Side-chain swaps in an antibody against a bacterial flavin reductase family protein

Target, a bacterial flavin reductase family protein: YRDVLGNYPTGVVVITAIDTGGNPAGMAVGSFTSVSLDPPLVAFLPDKSSTSFPKIRTANGFCVNVLAADQEDVCRGFAMRGGDKFAGVEWKPTLSGAPRLEGVSAWIDCEFESITEAGDHYIVLGRVLELDAPGPDVP

Starting antibody Fv, numbered sequentially along each chain: VH: EVQLQQPGPVLVKPGPSVKISCKASGFTFTSYAFHWVKQSHGKSLEWIGLVYSSGSLTYYNQQFKGKATLTVDTSSSTAYMDLNSLTSEDSAVYYCTRPPGVDTGEGVWGTGTTVTVSS VL: QIVLTQSPALMAASPGEKVTITCSVSSSKSFNYVHWYQQKSETSPKPWIYGTSNLASGVPVRFSGSGSGTSYSLTISSMEAEDAATYYCQQFSNFQATFGGGTKLEIK

Predicted starting complex, target first:
Amino acid sequence: YRDVLGNYPTGVVVITAIDTGGNPAGMAVGSFTSVSLDPPLVAFLPDKSSTSFPKIRTANGFCVNVLAADQEDVCRGFAMRGGDKFAGVEWKPTLSGAPRLEGVSAWIDCEFESITEAGDHYIVLGRVLELDAPGPDVP
Amino acid sequence: EVQLQQPGPVLVKPGPSVKISCKASGFTFTSYAFHWVKQSHGKSLEWIGLVYSSGSLTYYNQQFKGKATLTVDTSSSTAYMDLNSLTSEDSAVYYCTRPPGVDTGEGVWGTGTTVTVSS
Amino acid sequence: QIVLTQSPALMAASPGEKVTITCSVSSSKSFNYVHWYQQKSETSPKPWIYGTSNLASGVPVRFSGSGSGTSYSLTISSMEAEDAATYYCQQFSNFQATFGGGTKLEIK
Repeated sequence: YRDVLGNYPTGVVVITAIDTGGNPAGMAVGSFTSVSLDPPLVAFLPDKSSTSFPKIRTANGFCVNVLAADQEDVCRGFAMRGGDKFAGVEWKPTLSGAPRLEGVSAWIDCEFESITEAGDHYIVLGRVLELDAPGPDVP
Repeated sequence: EVQLQQPGPVLVKPGPSVKISCKASGFTFTSYAFHWVKQSHGKSLEWIGLVYSSGSLTYYNQQFKGKATLTVDTSSSTAYMDLNSLTSEDSAVYYCTRPPGVDTGEGVWGTGTTVTVSS
Repeated sequence: QIVLTQSPALMAASPGEKVTITCSVSSSKSFNYVHWYQQKSETSPKPWIYGTSNLASGVPVRFSGSGSGTSYSLTISSMEAEDAATYYCQQFSNFQATFGGGTKLEIK
């Protein structure tokens, strides 16, 4: 848990999920943070005006994708309103079924712990199911 | 207008294969999963499988593994289903669908393709 | 493997009667969304209710959908002759979709 979060760039990740019909959904968020080590919890704060979060909240779970330095175009694609977010994007499902994007520097697979309203945003808590980061190069 | 266009009826002999197209229009093709459904005359709907527009991810009903192969061509916005080793049991109407969801709303059904396997 | 069991398989209703068709999900998990389709003889299925409770375009308001967990229903508040059809439920989970066996609804 701590090792994976230590590898995340502060504030910007891509949240991915599979909706009720099996369609992939994703959004870039700048509001990602760790919340708890025990139980392992993370959070992000989607805007209520998001067109992507209504799809993501119907899912069984979500994946937090920490993009690699050479994936800026992928991040920009998920940050743009509309368009084809998954064009040219390869992925594999996680334990929750969420898209883990290929080539990411780290990922966190979550189930939803809670979704709470907070003014013009939601507070989404995720309970960590599985995660991976670049392996430590230490004995 | 959001559409999934399929070919009209086909008559084929037992043994060879048939490939059915599903041409999408009126929406962004690469953001969706595409499902295939079989309905034999007078019978229920059977889910065959799904393909993601990347073409790298496919999932099948176990009963159709080895029978159906699902692919996509993103440049033409077309999903395909190939049915091999045709028998009379494969005679049915085949639909492609874009499933319902928040962004897709009620979903979309293709026009359907009737396959008749006859000697 | 998730199984959807529709009940009843066949029923008839008089005009004005309330109709309830059920769809039971075999999974112990409670967070399924169920979709409903109407199919008349010799036609393709039409989206009818999606995401458990949302009416598809053009569906009369006498139709409603409800349910949670493993039990879902389609209700017609007052049967009309045009509602005679076969109704199918569908779910999607874990990259598998499943249809119910159908409920054939006839007008008396």

All structures and binding outcomes here are predictions from modeled interfaces, not measurements.

Trial 1, heavy Y52T + D103Q, is computed to be strongly unfavorable. No reliable pose emerges. In the incumbent, the best design so far, Tyr52 in CDR-H2 hydrogen-bonds to the target's Gly22 backbone and rests against Pro24 and Trp91. Threonine probably lacks that reach. Heavy Asp103 has no stable contact to lose, though its swap may also matter.

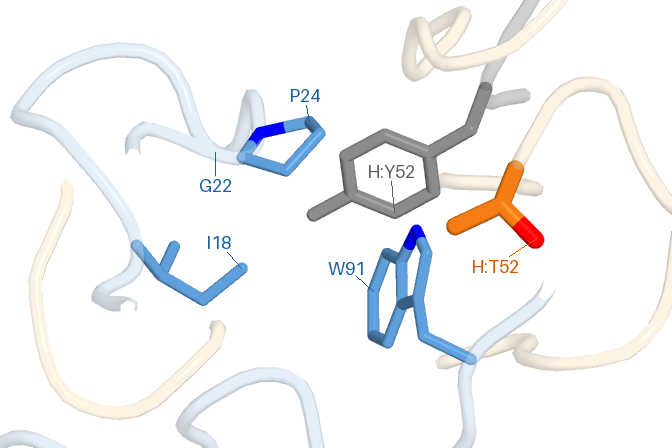
Heavy Y52T near target Gly22, Pro24 and Trp91, with the old side chain gray, the new orange and target residues blue. Only one of the repeated predictions is pictured each time, with dashes for its possible hydrogen bonds; the description keeps to bonds found in a majority of the models.

Trial 2, light Y33F + F92H, is also computed to be strongly unfavorable and leaves the pose uncertain. The incumbent's light Tyr33 and Phe92 flank the target's Thr20, reaching Thr58 and Gly21–Gly22 respectively. Removing a hydroxyl from one ring or making the other smaller and more polar could disturb that fit.

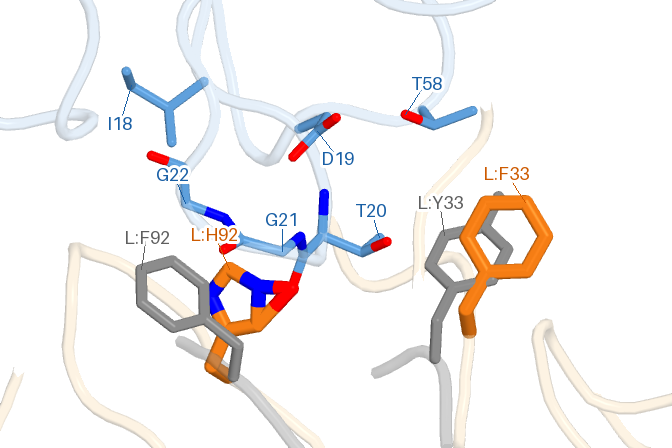
Light Y33F and F92H near target Thr20, Gly21, Gly22 and Thr58.

In trial 3, heavy Y32W + light F95Y is computed to be favorable and becomes the incumbent. Heavy Trp32 keeps the contact with the target's Asn23. Light Tyr95 still nestles among target Ile18, Trp91, Pro93 and Gly97, and adds a hydrogen bond to the Gly97 backbone. Gaining a polar anchor while preserving the packing plausibly helps, as may new bonds from heavy Ser31, Val102 and Thr104.

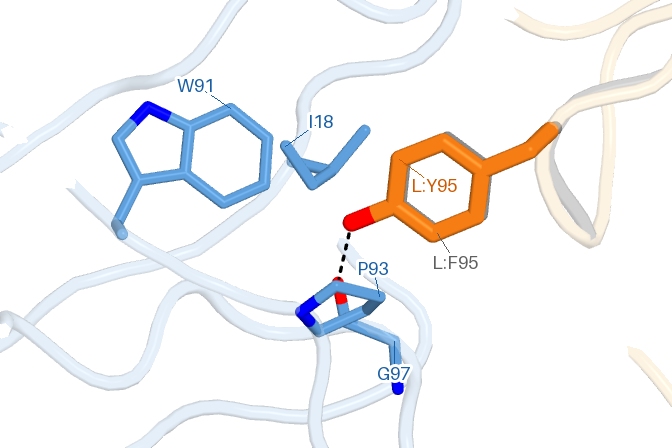
Light F95Y among target Ile18, Trp91, Pro93 and Gly97.

Trial 4 brings heavy P100I + light F31N, a pair computed to be favorable, and both are carried forward. In CDR-L1, a phenylalanine that grazes the target's Thr58 gives way to an amide that bonds to its backbone. That may offset the loss of heavy Pro100's backbone bond to target Gly21 and heavy Thr104's bond to target Asp19.

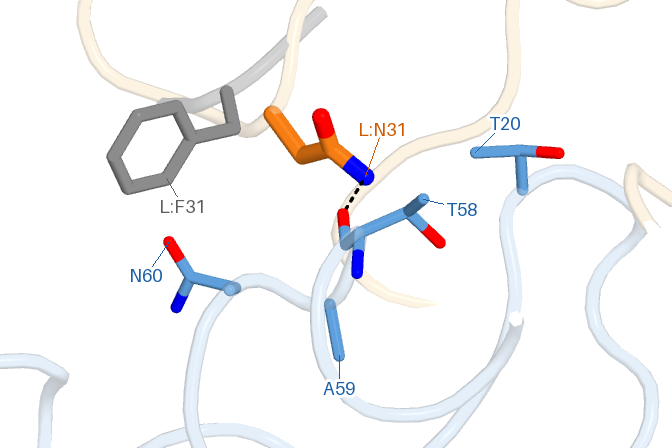
Light F31N near target Thr58, Ala59 and Asn60.

For trial 5, heavy W32F + E106L is computed to be strongly unfavorable. Phe32 still meets the target's Asn23, and position 106 has no lasting contact either way. Yet the pose moves, separating heavy Thr28 from target Asp84 and heavy Val102 from target Thr58. The swapped residues' own contacts do not explain this.

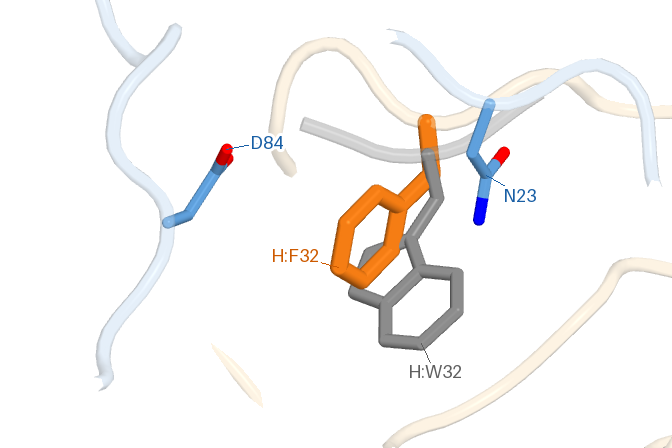
Heavy W32F near target Asn23 and Asp84.

Trial 6 combines heavy P99G + G101D + light K29Y and is computed to be favorable, so all three enter the incumbent. In CDR-H3, Pro99 lies against the target's Gly21, whereas Gly99 makes a backbone hydrogen bond to target Asn23, as heavy Ile100 now does too. Glycine's flexibility may let the loop settle there, although heavy His35 loses its bond to Gly21. Heavy Asp101 only brushes the target, and light Tyr29 makes no lasting contact.

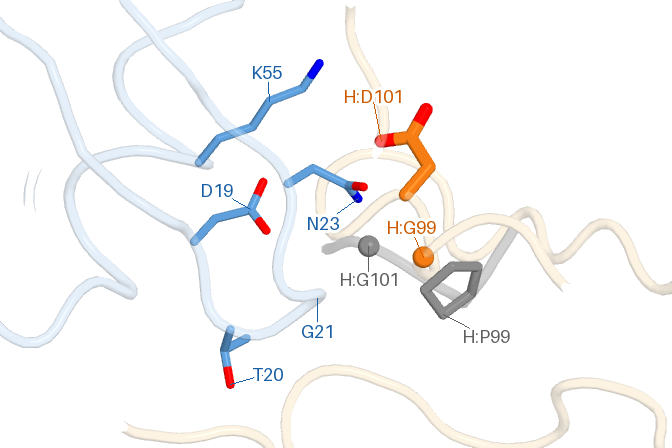
Heavy P99G and G101D near target Gly21, Asn23 and Lys55.

Trial 7, heavy V102Y + light S93H, is computed to be neutral, and the incumbent stays. Heavy Tyr102 trades the target's Asp19 for Thr58 while keeping Thr20 and Lys55. Light His93 bonds to target Asn60, and heavy Asp101 forms a salt bridge with Lys55. Exposed polar contacts compete with water, which may be why these bring no net gain.

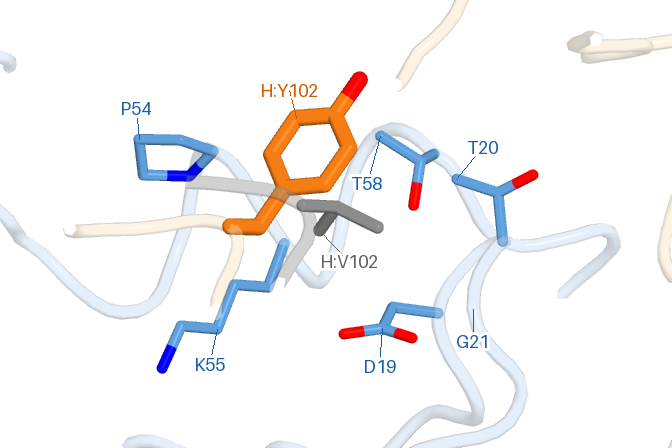
Heavy V102Y near target Asp19, Thr20, Lys55 and Thr58.

With heavy S31K + light H35F + F92I, trial 8 is computed to be strongly unfavorable. Heavy Ser31 hydrogen-bonds to the target's Asp84, but lysine merely skims it despite the opposite charge. Light Phe35 cannot reproduce histidine's bond to the target's Thr20 backbone, and light Ile92 exchanges target Ile18 and Gly22 for Gly21. Any of these could be costly.

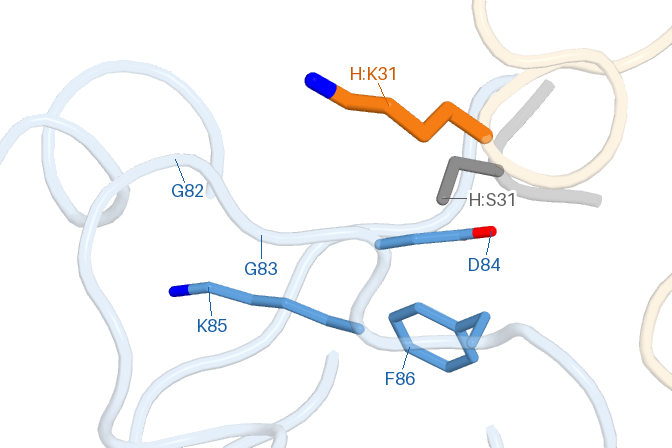
Heavy S31K near target Gly83, Asp84 and Lys85.

Trial 9, heavy Y52M + S56Y + light Y95S, is likewise computed to be strongly unfavorable. Heavy Met52 still reaches the target's Trp91 but loses the Gly22 bond. Light Ser95 largely vacates the hydrophobic patch that tyrosine covers. Heavy Tyr56 gains contact with target Glu90, apparently too little to replace two well-seated rings.

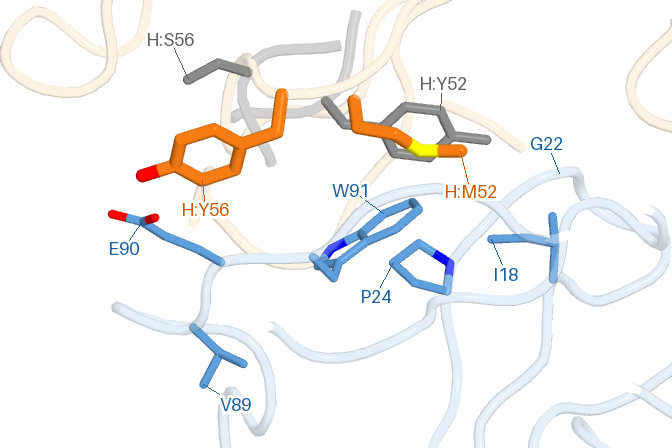
Heavy Y52M and S56Y near target Gly22, Glu90 and Trp91.

In trial 10, heavy G55K + V102P is computed to make little difference and is not kept. Where glycine scarcely meets the target, heavy Lys55 adds a backbone bond to target Glu90 and a salt bridge to target Glu102. Heavy Pro102 retains valine's partners and adds target Thr58. The extra contacts leave the unchanged outcome unexplained.

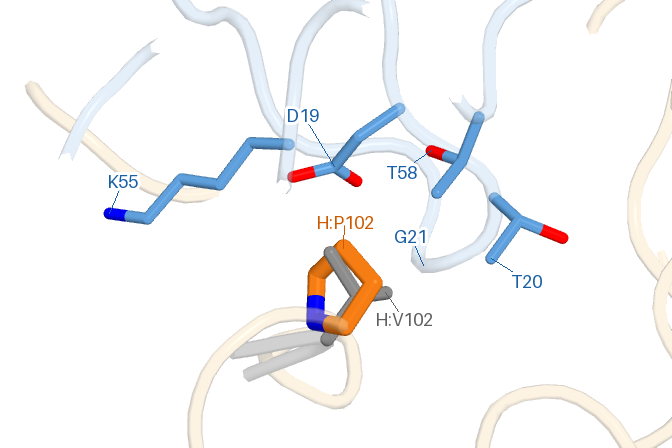
Heavy V102P near target Asp19, Thr20, Lys55 and Thr58.

Trial 11, heavy T30S + S54T, is computed to be neutral, leaving the incumbent in place. Position 30 shifts its hydrogen bonding from the target's Asp84 to the backbone of Phe86 and Ala87. Position 54 moves from the target's Trp91 side chain to its backbone and to Glu90. These small hydroxyl residues seem able to find comparable partners nearby.

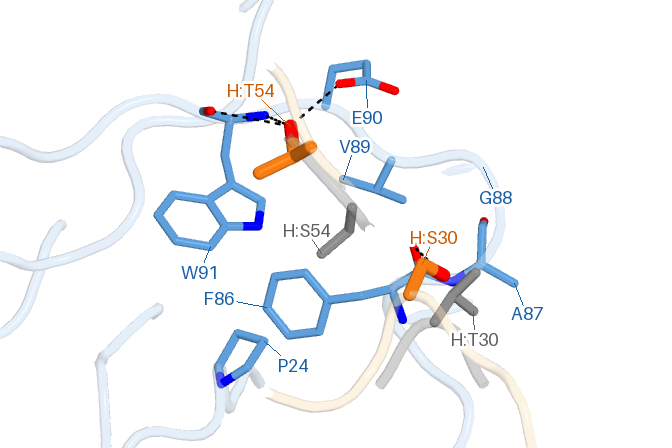
Heavy T30S and S54T near target Phe86, Ala87, Glu90 and Trp91.

Light H35Q + F92T, in trial 12, is computed to be unfavorable. Gln35 is polar but misses histidine's bond to the target's Thr20 backbone, and Thr92 loses the ring's contacts with target Ile18 and Gly22. Heavy Tyr52 also loses its Gly22 bond, suggesting that the two chains hold this loop cooperatively.

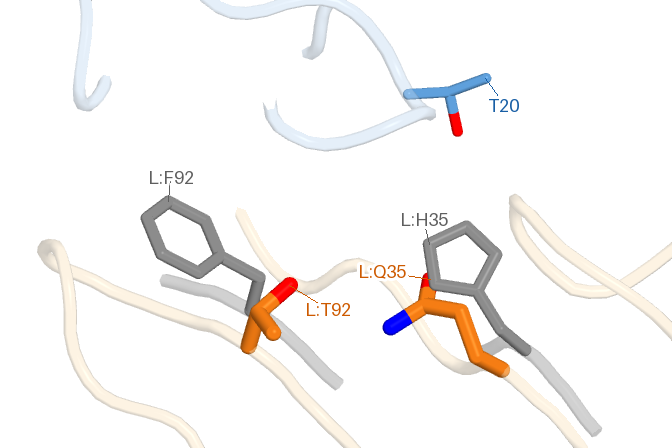
Light H35Q and F92T near target Thr20, with the old binder overlaid on the new pose.

Trial 13, heavy S31N + A33K + I100L, is computed to be unfavorable. Asn31 touches the target's Asp84 without serine's hydrogen bond, while Leu100 preserves the backbone bond to target Asn23. Lys33 bonds to target Gly21 and Asn23, but heavy Gly99 loses its own Asn23 bond, perhaps because the long side chain crowds that space.

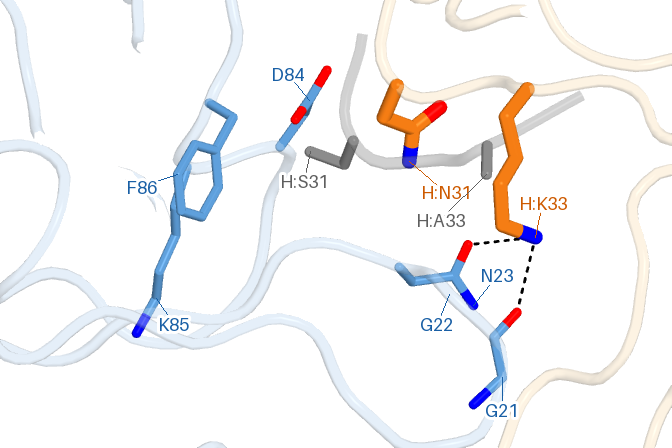
Heavy S31N and A33K near target Gly21, Asn23 and Asp84.

For trial 14, heavy S31A + Y52F + light F92Y is computed to be unfavorable. Both heavy swaps delete a hydroxyl, removing the bonds to the target's Asp84 and Gly22 backbone. Heavy Phe52 still lies against target Pro24 and Trp91, and light Tyr92 keeps its partners while adding target Thr20. The missing hydrogen bonds are therefore the likelier cause.

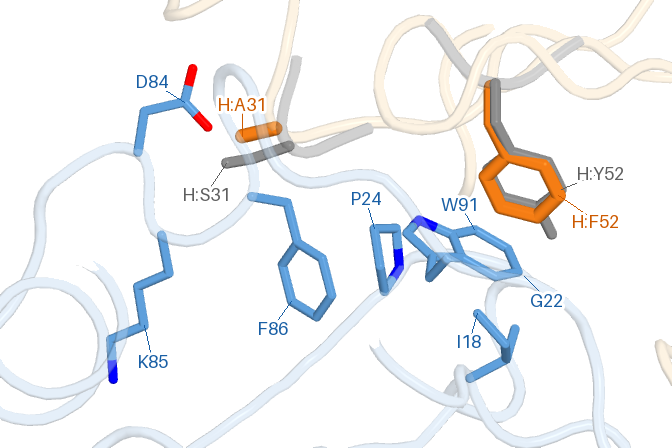
Heavy S31A and Y52F near target Gly22, Pro24, Asp84 and Trp91.

Trial 15, heavy T30S + G55R + G99P, is computed to be unfavorable. Ser30 keeps the bond to the target's Asp84, and Arg55 finds no lasting partner. Restored Pro99 rests against target Gly21 and Asn23, but the backbone bonds from heavy positions 99 and 100 to Asn23 disappear. Proline is rigid and lacks a backbone NH, so this fits the reading of trial 6.

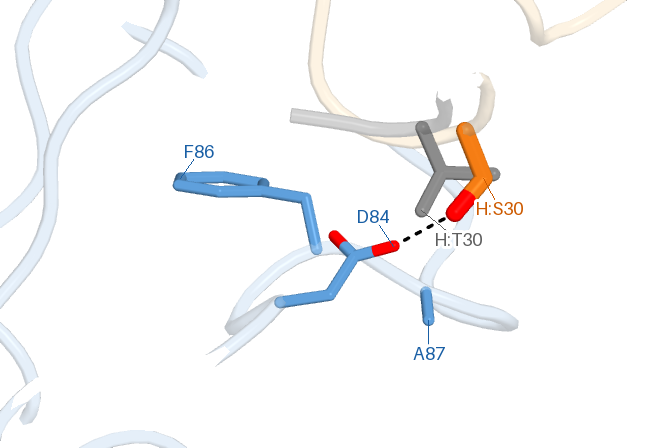
Heavy T30S near target Asp84, Phe86 and Ala87.

The best design is the incumbent from trial 6, carrying heavy Y32W + P99G + P100I + G101D and light K29Y + F31N + F95Y. It is computed to be far more favorable than the start, with a confidently modeled interface.

Final sequence: VH: EVQLQQPGPVLVKPGPSVKISCKASGFTFTSWAFHWVKQSHGKSLEWIGLVYSSGSLTYYNQQFKGKATLTVDTSSSTAYMDLNSLTSEDSAVYYCTRGIDVDTGEGVWGTGTTVTVSS VL: QIVLTQSPALMAASPGEKVTITCSVSSSYSNNYVHWYQQKSETSPKPWIYGTSNLASGVPVRFSGSGSGTSYSLTISSMEAEDAATYYCQQFSNYQATFGGGTKLEIK

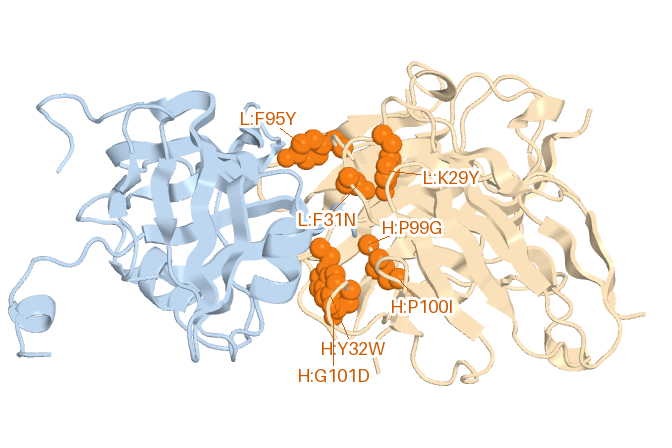
The final complex, with the target pale blue, the binder pale orange and side chains that differ from the start as orange spheres.

Because the swaps come in groups, preferences at single positions are inferences. The predictions favor a close fit around the target's Ile18–Pro24 stretch. Heavy Tyr52 and light His35 bond to its backbone, light Tyr33 and Phe92 supply rings, and heavy Trp32 lies against target Asn23. The backbones of heavy Ala33, Gly99 and Ile100 also bond to Asn23, which argues for small residues at 33 and 99.

On either side, the predictions favor tyrosine at light 95, covering target Trp91 and Pro93 while bonding to Gly97, and small hydroxyl residues at heavy 30 and 31 facing target Asp84. Heavy 102 appears tolerant, and heavy 54 seems to accept serine or threonine. The predictions argue against shrinking the central rings, replacing heavy Ser31 or light His35, or removing heavy Tyr52's hydroxyl. Added salt bridges at the rim come with no computed gain.